The target was a STAS domain-containing protein from the Rhizobium/Agrobacterium group.

Target sequence: MTMITQTLPHETIALPQALTIRTVQTTRDQLLTGLSTGQAVVIDIPVDAEVDLSFIQLIEAARMSAQTNGQDLTLQSAAAGGVLSTLERSGFLTDMDPSARFFWLHER

Starting binder sequence: SKEEALKEIKKLIKELENADKKEAIKIIRKIFRVAVKQGLFGDELFELVKEIDKKLKKKGIFDEKDFEYDEN

Structure prediction before any mutation:
């Protein structure tokens, strides 16, 4: 059984359908704004989102930053749809460390 | 230091030019690890993501549907 985070105050970031290089600056701004509150941040990614590698890179970098700073950053749901297919197709899941794997897939 | 981190990142970005797919992913992870360790988050991180994306697009070892062209 995966341990569920405590019911602390949190900020949910609802991301749009388009999560690509054209929108990556907007996504970054949303993440920075949420993280600046000091609250736990939960990212909600539409299952049918259009995703490219720039989005994957941004979120992975944000995950590493939050981990280093002791900030709580999570996905509302395990990667699915466009996000999951992009992760698989790019090879980002290969040799992923356990904390990254839990972040993206909510498993293991 | 920040200056040393930026030099290492430049070196790693150049190494992407000759990397296969598996190596490219490892290099990208290392770039972000170096950047985050030096507190390079915000505008600098965004510029890194854009730079890496351009390099990966030029290499052609990733599926075209994993990129969107920057046409403005």
């Amino acid at each position: 059984m995966t341990m569920i985070t405590q019911t602390l105050p949190h900020e949910t970031i609802a991301l749009p359908q388009a999560l690509t290089i054209r929108t990556v600056q907007t996504t970054r701004d949303q993440l920075l704004t949420g993280l600046s509150t000091g609250q736990a941040v939960v990212i909600d990614i539409p299952v049918d989102a259009e995703v490219d590698l720039s989005f994957i890179q941004l979120i992975e970098a944000a995950r590493m930053s939050a981990q280093t700073n002791g900030q709580d950053l999570t996905l509302q749901s395990a990667a699915a749809g466009g996000v999951l297919s992009t992760l698989e197709r790019s090879g980002f899941l290969t040799d992923m460390d356990p904390s990254a794997r839990f972040f993206w897939l909510h498993e293991r | 230091s920040k200056e040393e981190a930026l030099k290492e990142i430049k070196k790693l970005i150049k190494e992407l030019e000759n990397a296969d797919k598996k190596e490219a992913i490892k290099i990208i992870r290392k770039i972000f690890r170096v950047a985050v360790k030096q507190g390079l988050f915000g505008d600098e991180l965004f510029e890194l993501v854009k730079e890496i994306d351009k390099k990966l697009k030029k290499k052609g070892i990733f599926d075209e549907k994993d990129f969107e062209y920057d046409e403005n």

All structures and effects on binding described here were computed rather than measured.

## Mutant 1: Leu45Phe, Phe46Tyr, Glu68Tyr

In the starting binder, Leu45 touched target Ala61, and Phe46 lay against target Val24, Gln25 and Arg28. Glu68 bonded to target Thr20 and Arg22 but sat near the target's acidic Glu50 and Asp52. With all three substituted, computed binding went down. Phe45 shifted to target Leu58, Tyr46 kept only Gln25, and Tyr68 turned to the target backbone at Val51 to Leu53. Losing the Arg22 salt bridge and packing at position 46 may have contributed.

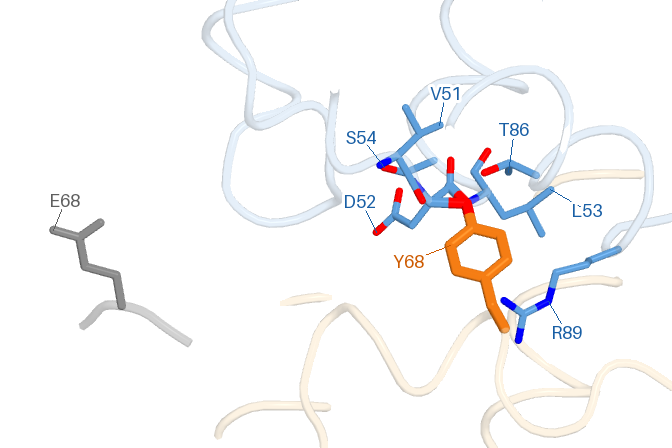
Glu68Tyr near target Val51, Asp52, Leu53 and Arg89, with the old side chain (gray) overlaid on the new (orange) and target residues in blue. Here and below, any dashes link polar atoms that lie close in one sampled model; the description keeps to bonds found in a majority of the models.

## Mutant 2: Lys37Asp, Glu68Ser

Binder Lys37 had no stable partner, while Glu68 formed its salt bridge with target Arg22. The predicted effect was positive, and this mutant became the running best. Ser68 hydrogen-bonded to target Asp52, Asp37 grazed target Thr68, and binder Arg33 reached target Met64 and Thr68. Relief of charge repulsion at position 68 is plausible, although neither substitution was tested alone.

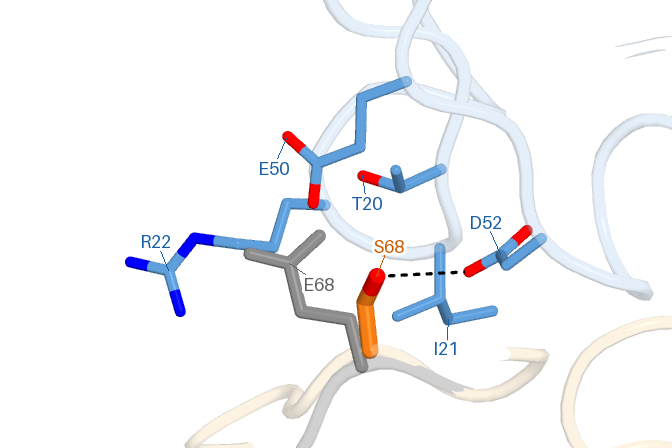
Glu68Ser near target Thr20, Arg22, Glu50 and Asp52.

## Mutant 3: Ile52Lys

Binder Ile52, in helix 3, rested against target Gln57. Lysine brought a large predicted loss. It hydrogen-bonded to Gln57, but binder Arg33, Gly42 and Leg45 each lost a contact, suggesting that a charge here disturbed the surrounding packing.

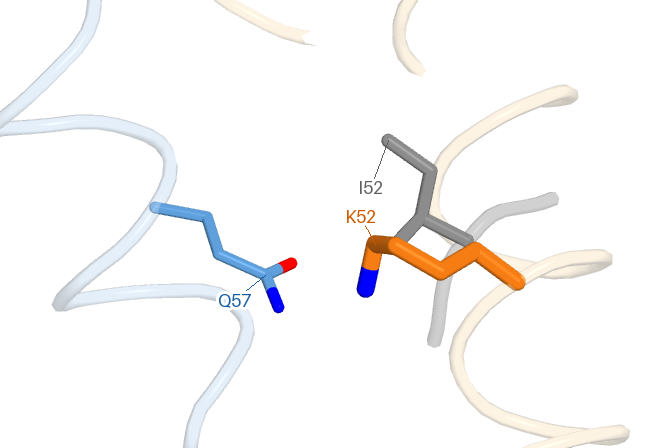
Ile52Lys beside target Gln57.

## Mutant 4: Val49Ala

Binder Val49 sat against Ser54 and Gln57 on a target helix. Computed binding fell sharply with alanine, which only brushed Gln57, while binder Phe32 and Ile52 also lost contacts. Removing two methyl groups probably left a gap.

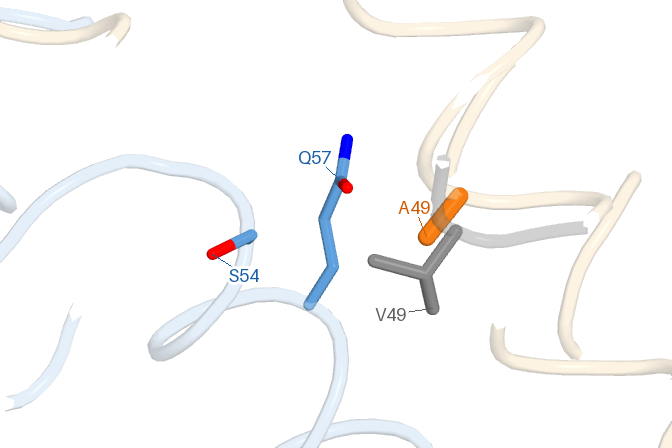
Val49Ala facing target Ser54 and Gln57.

## Mutant 5: Asp63Gln

The binder's loop residue Asp63 lay against target Arg89. The mutant was less likely to bind, by the model. Glutamine kept the same partner, so the contacts do not explain the result, though the lost negative charge may have mattered beside arginine.

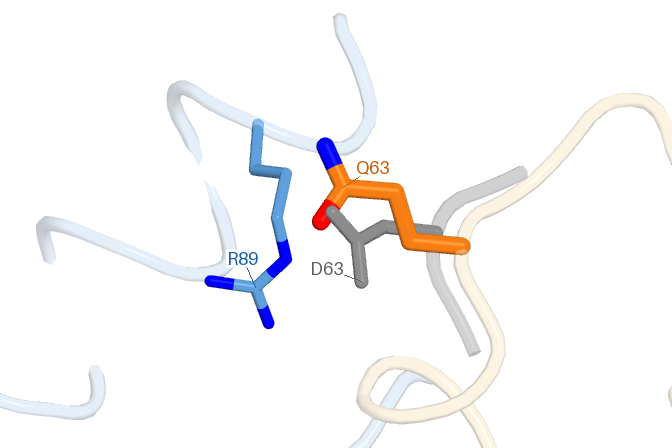
Asp63Gln beside target Arg89.

## Mutant 6: Leu56Met, Phe62Ile, Asp63Thr

Binder Leu56 grazed target Leu53, Phe62 covered target Leu53 and Ser90, and Asp63 met target Arg89. The predicted effect was strongly negative. Met56 settled against Leu53, but Ile62 missed Ser90, Thr63 had no lasting contact, and binder Asp66 and Phe67 left Leu53. The loop appeared to have loosened.

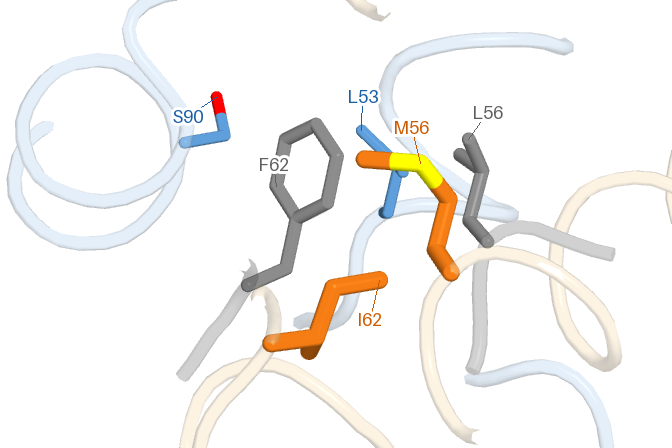
Phe62Ile and Leu56Met near target Leu53 and Ser90.

## Mutant 7: Phe32Leu

Phe32, in binder helix 2, lay along Gln57, Ala61 and Met64 of a target helix. Leucine gave a predicted gain and was carried forward. It touched target Gln57, Glu60 and Met64, while binder Ile28, Val36 and Phe41 reached target Gln57, Ala61 and Leu58, respectively. Leucine probably let the helices settle together while remaining long enough to reach Gln57.

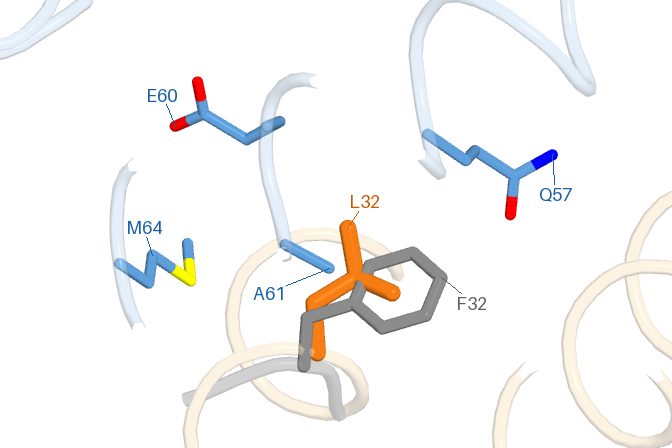
Phe32Leu against target Gln57, Glu60, Ala61 and Met64.

## Mutant 8: Phe67Tyr

In the new running best, Phe67 only skimmed target Asp52. Adding a hydroxyl was expected to hurt. Tyr67 was equally peripheral, but binder Phe41 left target Leu58, and binder Asp53 lost its hydrogen bond to target Gln57. No local cause was evident.

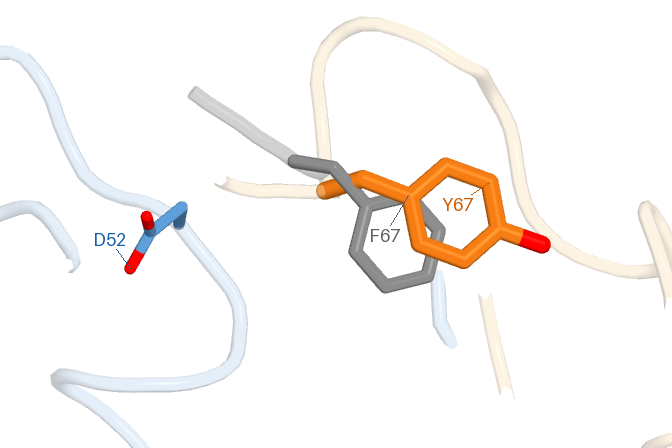
Phe67Tyr near target Asp52.

## Mutant 9: Val36Ala, Asp43Pro, Asp53Ala

Binder Val36 touched target Ala61, Met64 and Ser65, and Asp43 formed a salt bridge with target Arg28. Binder Asp53 met target Ser54 and hydrogen-bonded to Gln57. Computed binding dropped steeply. Ala36 missed Ala61, Pro43 scarcely reached Arg28, and Ala53 had no stable partner. Each substitution removed an interaction, so the cost may have been shared.

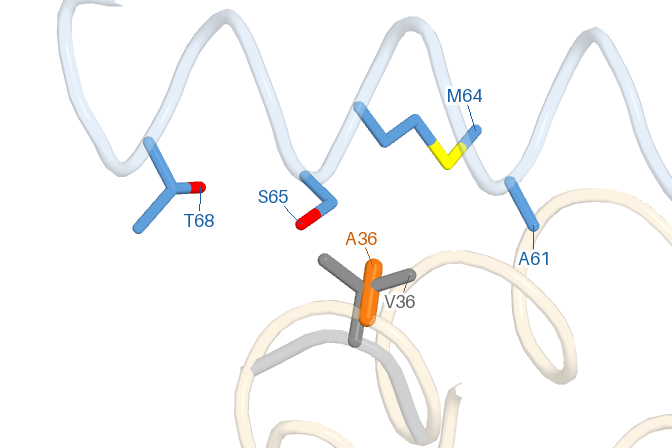
Val36Ala facing target Ala61, Met64, Ser65 and Thr68.

## Mutant 10: Leu32Phe, Phe41Tyr

Binder Leu32 touched target Gln57, Glu60 and Met64, while Phe41 occupied a hydrophobic patch of target Leu32, Leu58, Ala61 and Ala62. The pair produced a predicted loss. Phe32 resumed its earlier contacts, and Tyr41 left the patch for target Ser65 and a hydrogen bond to Asn69. The hydroxyl probably suited the patch poorly, although undoing Phe32Leu could itself explain the loss.

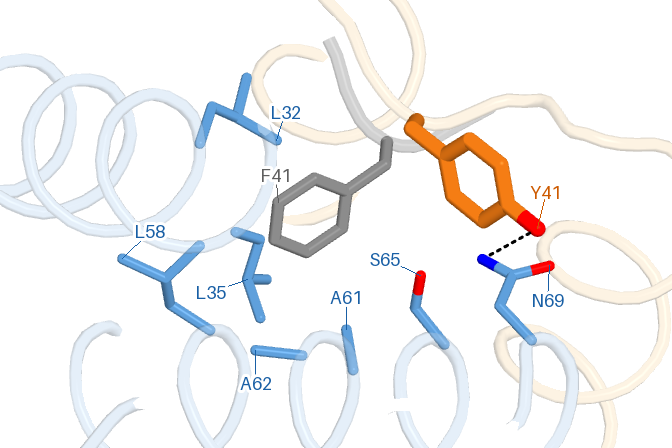
Phe41Tyr among target Leu32, Leu58, Ala61, Ser65 and Asn69.

## Mutant 11: Lys22Arg, Asp70Asn

Binder Lys22 lightly touched target Thr94 and Asp95, and Asp70 paired with target Arg22. Computed binding was essentially unchanged, and the running best was retained. The new arginine formed a salt bridge with Asp95, while Asn70 disengaged, so one ion pair may have offset the other.

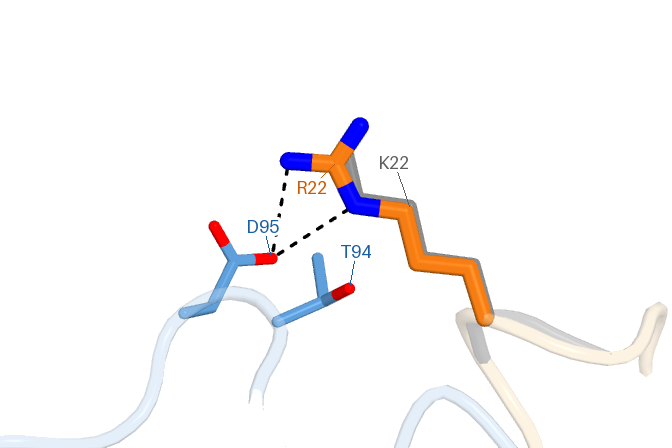
Lys22Arg beside target Thr94 and Asp95.

## Mutant 12: Arg29Pro, Arg33Met, Phe67Leu

Binder Arg29 hydrogen-bonded to the target backbone at Phe92 and Thr94, Arg33 bonded to target Gln67 and Thr68, and Phe67 grazed target Asp52. The mutant was far less likely to bind, by the model, and could not be placed reliably, leaving its contacts unknown. Proline cannot make arginine's bonds and may have distorted helix 2, but its effect was not isolated.

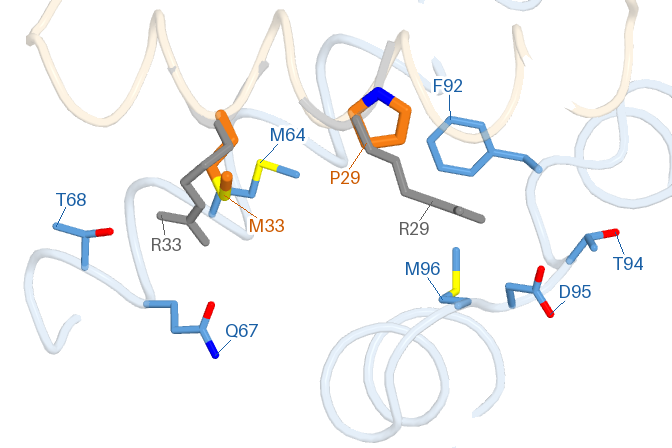
Arg29Pro and Arg33Met overlaid on the earlier pose, near target Met64, Gln67, Thr68, Phe92 and Thr94.

## Mutant 13: Gly42Ser, Asp53Phe, Asp70Phe

The backbone of binder Gly42 bonded to target Arg28, Asp53 bonded to target Gln57 near the like-charged target Asp52, and Asp70 paired with target Arg22. The predicted effect was neutral, and nothing was carried forward. Those bonds disappeared, but Phe53 covered target Ile21, Asp52 and Ser54, and Phe70 also met Ile21. New packing apparently balanced the lost polar interactions.

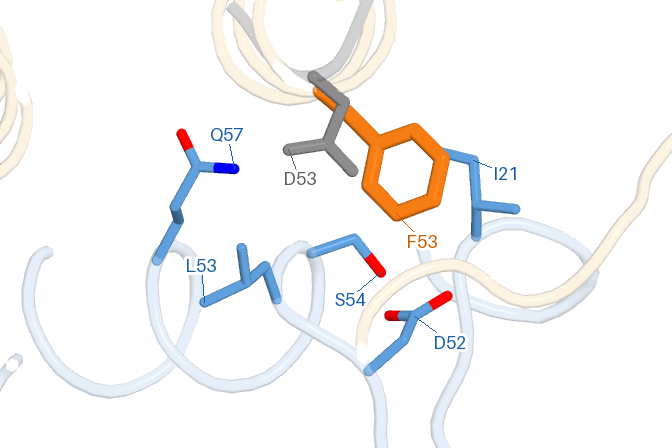
Asp53Phe among target Ile21, Asp52, Ser54 and Gln57.

## Mutant 14: Asp53Pro

Binder Asp53, which contacted target Ser54 and Gln57, was next substituted alone. Computed binding declined. Pro53 touched target Leu53, Ser54 and Gln57 but lacked the side-chain hydrogen bond, and binder Arg33, Phe41 and Asp63 lost contacts. Proline may have strained helix 3.

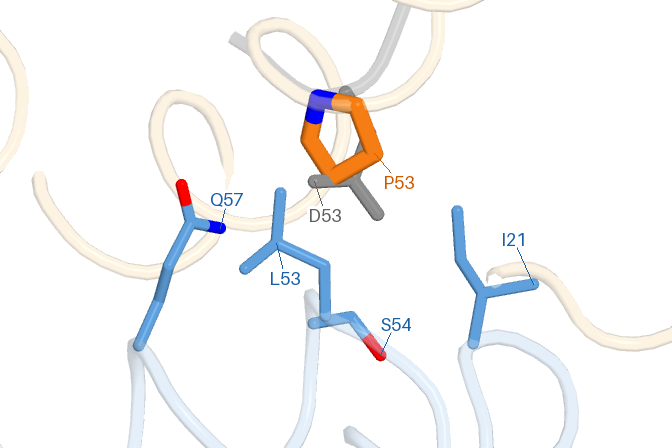
Asp53Pro near target Ile21, Leu53, Ser54 and Gln57.

## Mutant 15: Leu32Phe, Asp53Phe

Binder Leu32 and Asp53 both contacted target Gln57, through packing and a hydrogen bond respectively. Two phenylalanines left predicted binding about level and were not kept. Phe32 returned to target Ala61, while Phe53 spread over target Ile21, Asp52, Leu53 and Ser54. Since leucine had been favored at position 32, the ring at 53 may have compensated for the reversal.

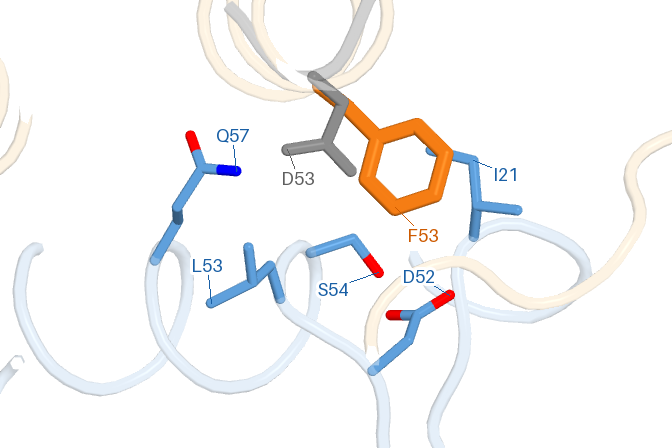
Asp53Phe with target Ile21, Asp52, Leu53, Ser54 and Gln57.

## Mutant 16: Leu32Val, Phe41Pro

Binder Leu32 spanned target Gln57, Glu60 and Met64, and Phe41 filled the hydrophobic patch around target Leu58. A large predicted loss followed. Val32 touched only target Ala61 and Met64, and Pro41 made no persistent contact. Vacating the patch was probably costly, though the shorter valine may have contributed.

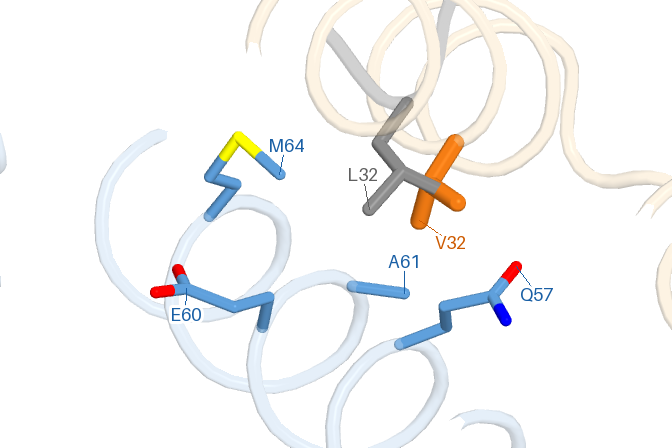
Leu32Val facing target Gln57, Glu60, Ala61 and Met64.

## Mutant 17: Val36Ala, Asp43Glu, Asp53Ala

Binder Val36 lay against target Ala61, Met64 and Ser65, while Asp43 and Asp53 bonded to target Arg28 and Gln57, respectively. The predicted effect was negative. Both alanines shed contacts as before, and Glu43 exchanged the salt bridge for a hydrogen bond to target Gln25. Mutant 9 differed only at position 43 and suffered more, perhaps because glutamate kept a charge and a polar contact that proline could not.

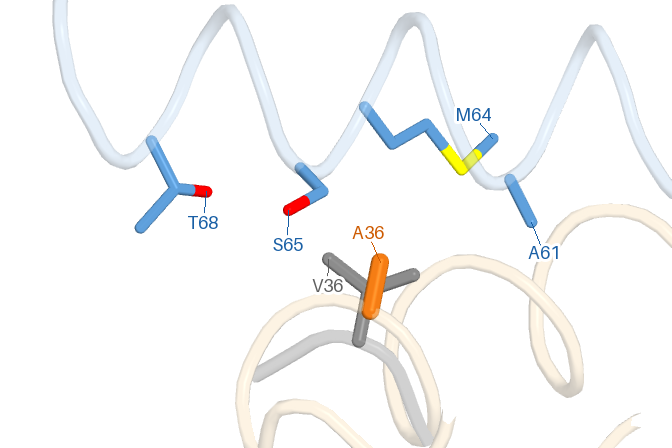
Val36Ala beside target Ala61, Met64, Ser65 and Thr68.

## Mutant 18: Leu32Val, Phe46Tyr

Binder Leu32 reached target Gln57, Glu60 and Met64, and Phe46 rested on target Val24 and Gln25. Together the substitutions were expected to hurt. Tyr46 kept both partners, whereas Val32 traded Gln57 and Glu60 for target Ala61. This suggests that valine was too short, although Tyr46 had also featured in the predicted loss of mutant 1.

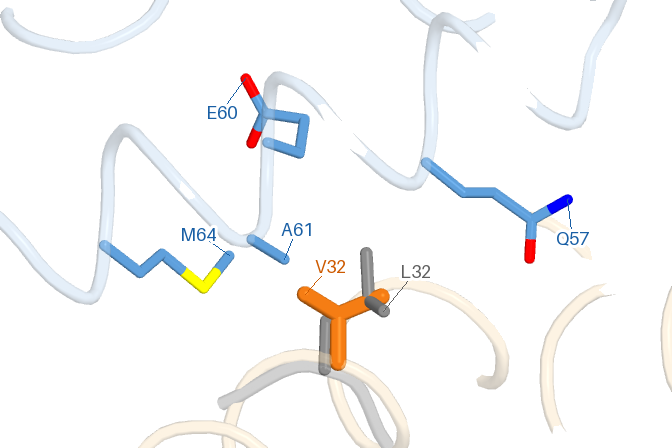
Leu32Val near target Gln57, Glu60, Ala61 and Met64.

## Mutant 19: Phe46Leu, Lys50Arg, Phe67Tyr

Binder Phe46 touched target Val24 and Gln25, Lys50 met target Ile21, and Phe67 skimmed target Asp52. Computed binding went up, making this the running best. Leu46 added target Arg28 to its contacts, Arg50 lay against Val24, and Tyr67 had no stable partner. Binder Phe41, Leu45 and Asp53 gained target Leu35, Leu58 and Ile21, respectively, although some other contacts lapsed. Because Phe67Tyr alone had been unfavorable, the gain probably arose from a better fit at position 46, 50 or both.

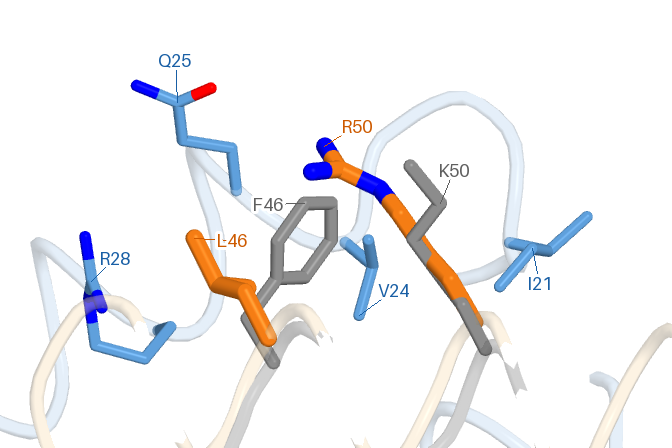
Phe46Leu and Lys50Arg near target Ile21, Val24, Gln25 and Arg28.

## The final design and the target's preferences

The best design overall was mutant 19, carrying Phe32Leu, Lys37Asp, Phe46Leu, Lys50Arg, Phe67Tyr and Glu68Ser. It showed a large predicted gain over the start, with a confidently modelled interface.

Final binder sequence: SKEEALKEIKKLIKELENADKKEAIKIIRKILRVAVDQGLFGDELLELVREIDKKLKKKGIFDEKDYSYDEN

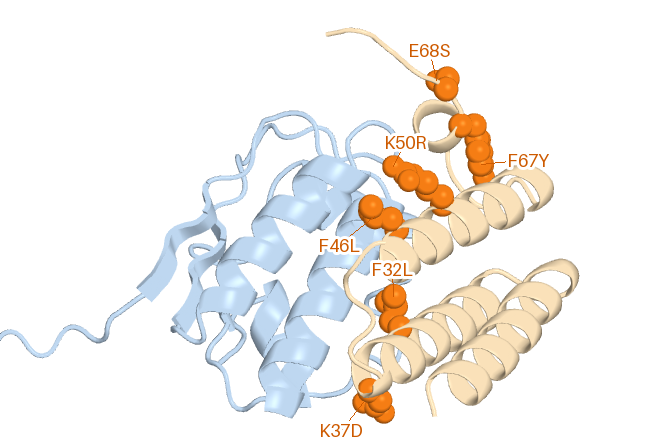
The final complex, with the target in pale blue, the binder in pale orange and the substituted side chains as orange spheres.

The predictions favored closely fitted hydrophobic side chains along the target helix from Ser54 to Ser65: leucine at binder positions 32 and 45, valine at 36 and 49, and phenylalanine at 41. Binder Leu46, against target Val24, and Phe62, against target Leu53, extended this surface. Around it, the favored design kept binder Arg29 bonded to the target backbone, binder Asp43 paired with target Arg28, and binder Asp66 paired with target Arg89. Aspartate was also preferred to glutamine at 63.

The predictions argued against shrinking binder Val49, placing lysine at 52, or putting proline in the interface helices. With less certainty, because the substitutions came in combination, they disfavored replacing binder Phe41 or Phe62, shortening position 32 to valine, and keeping an acid at 68 beside target Glu50 and Asp52.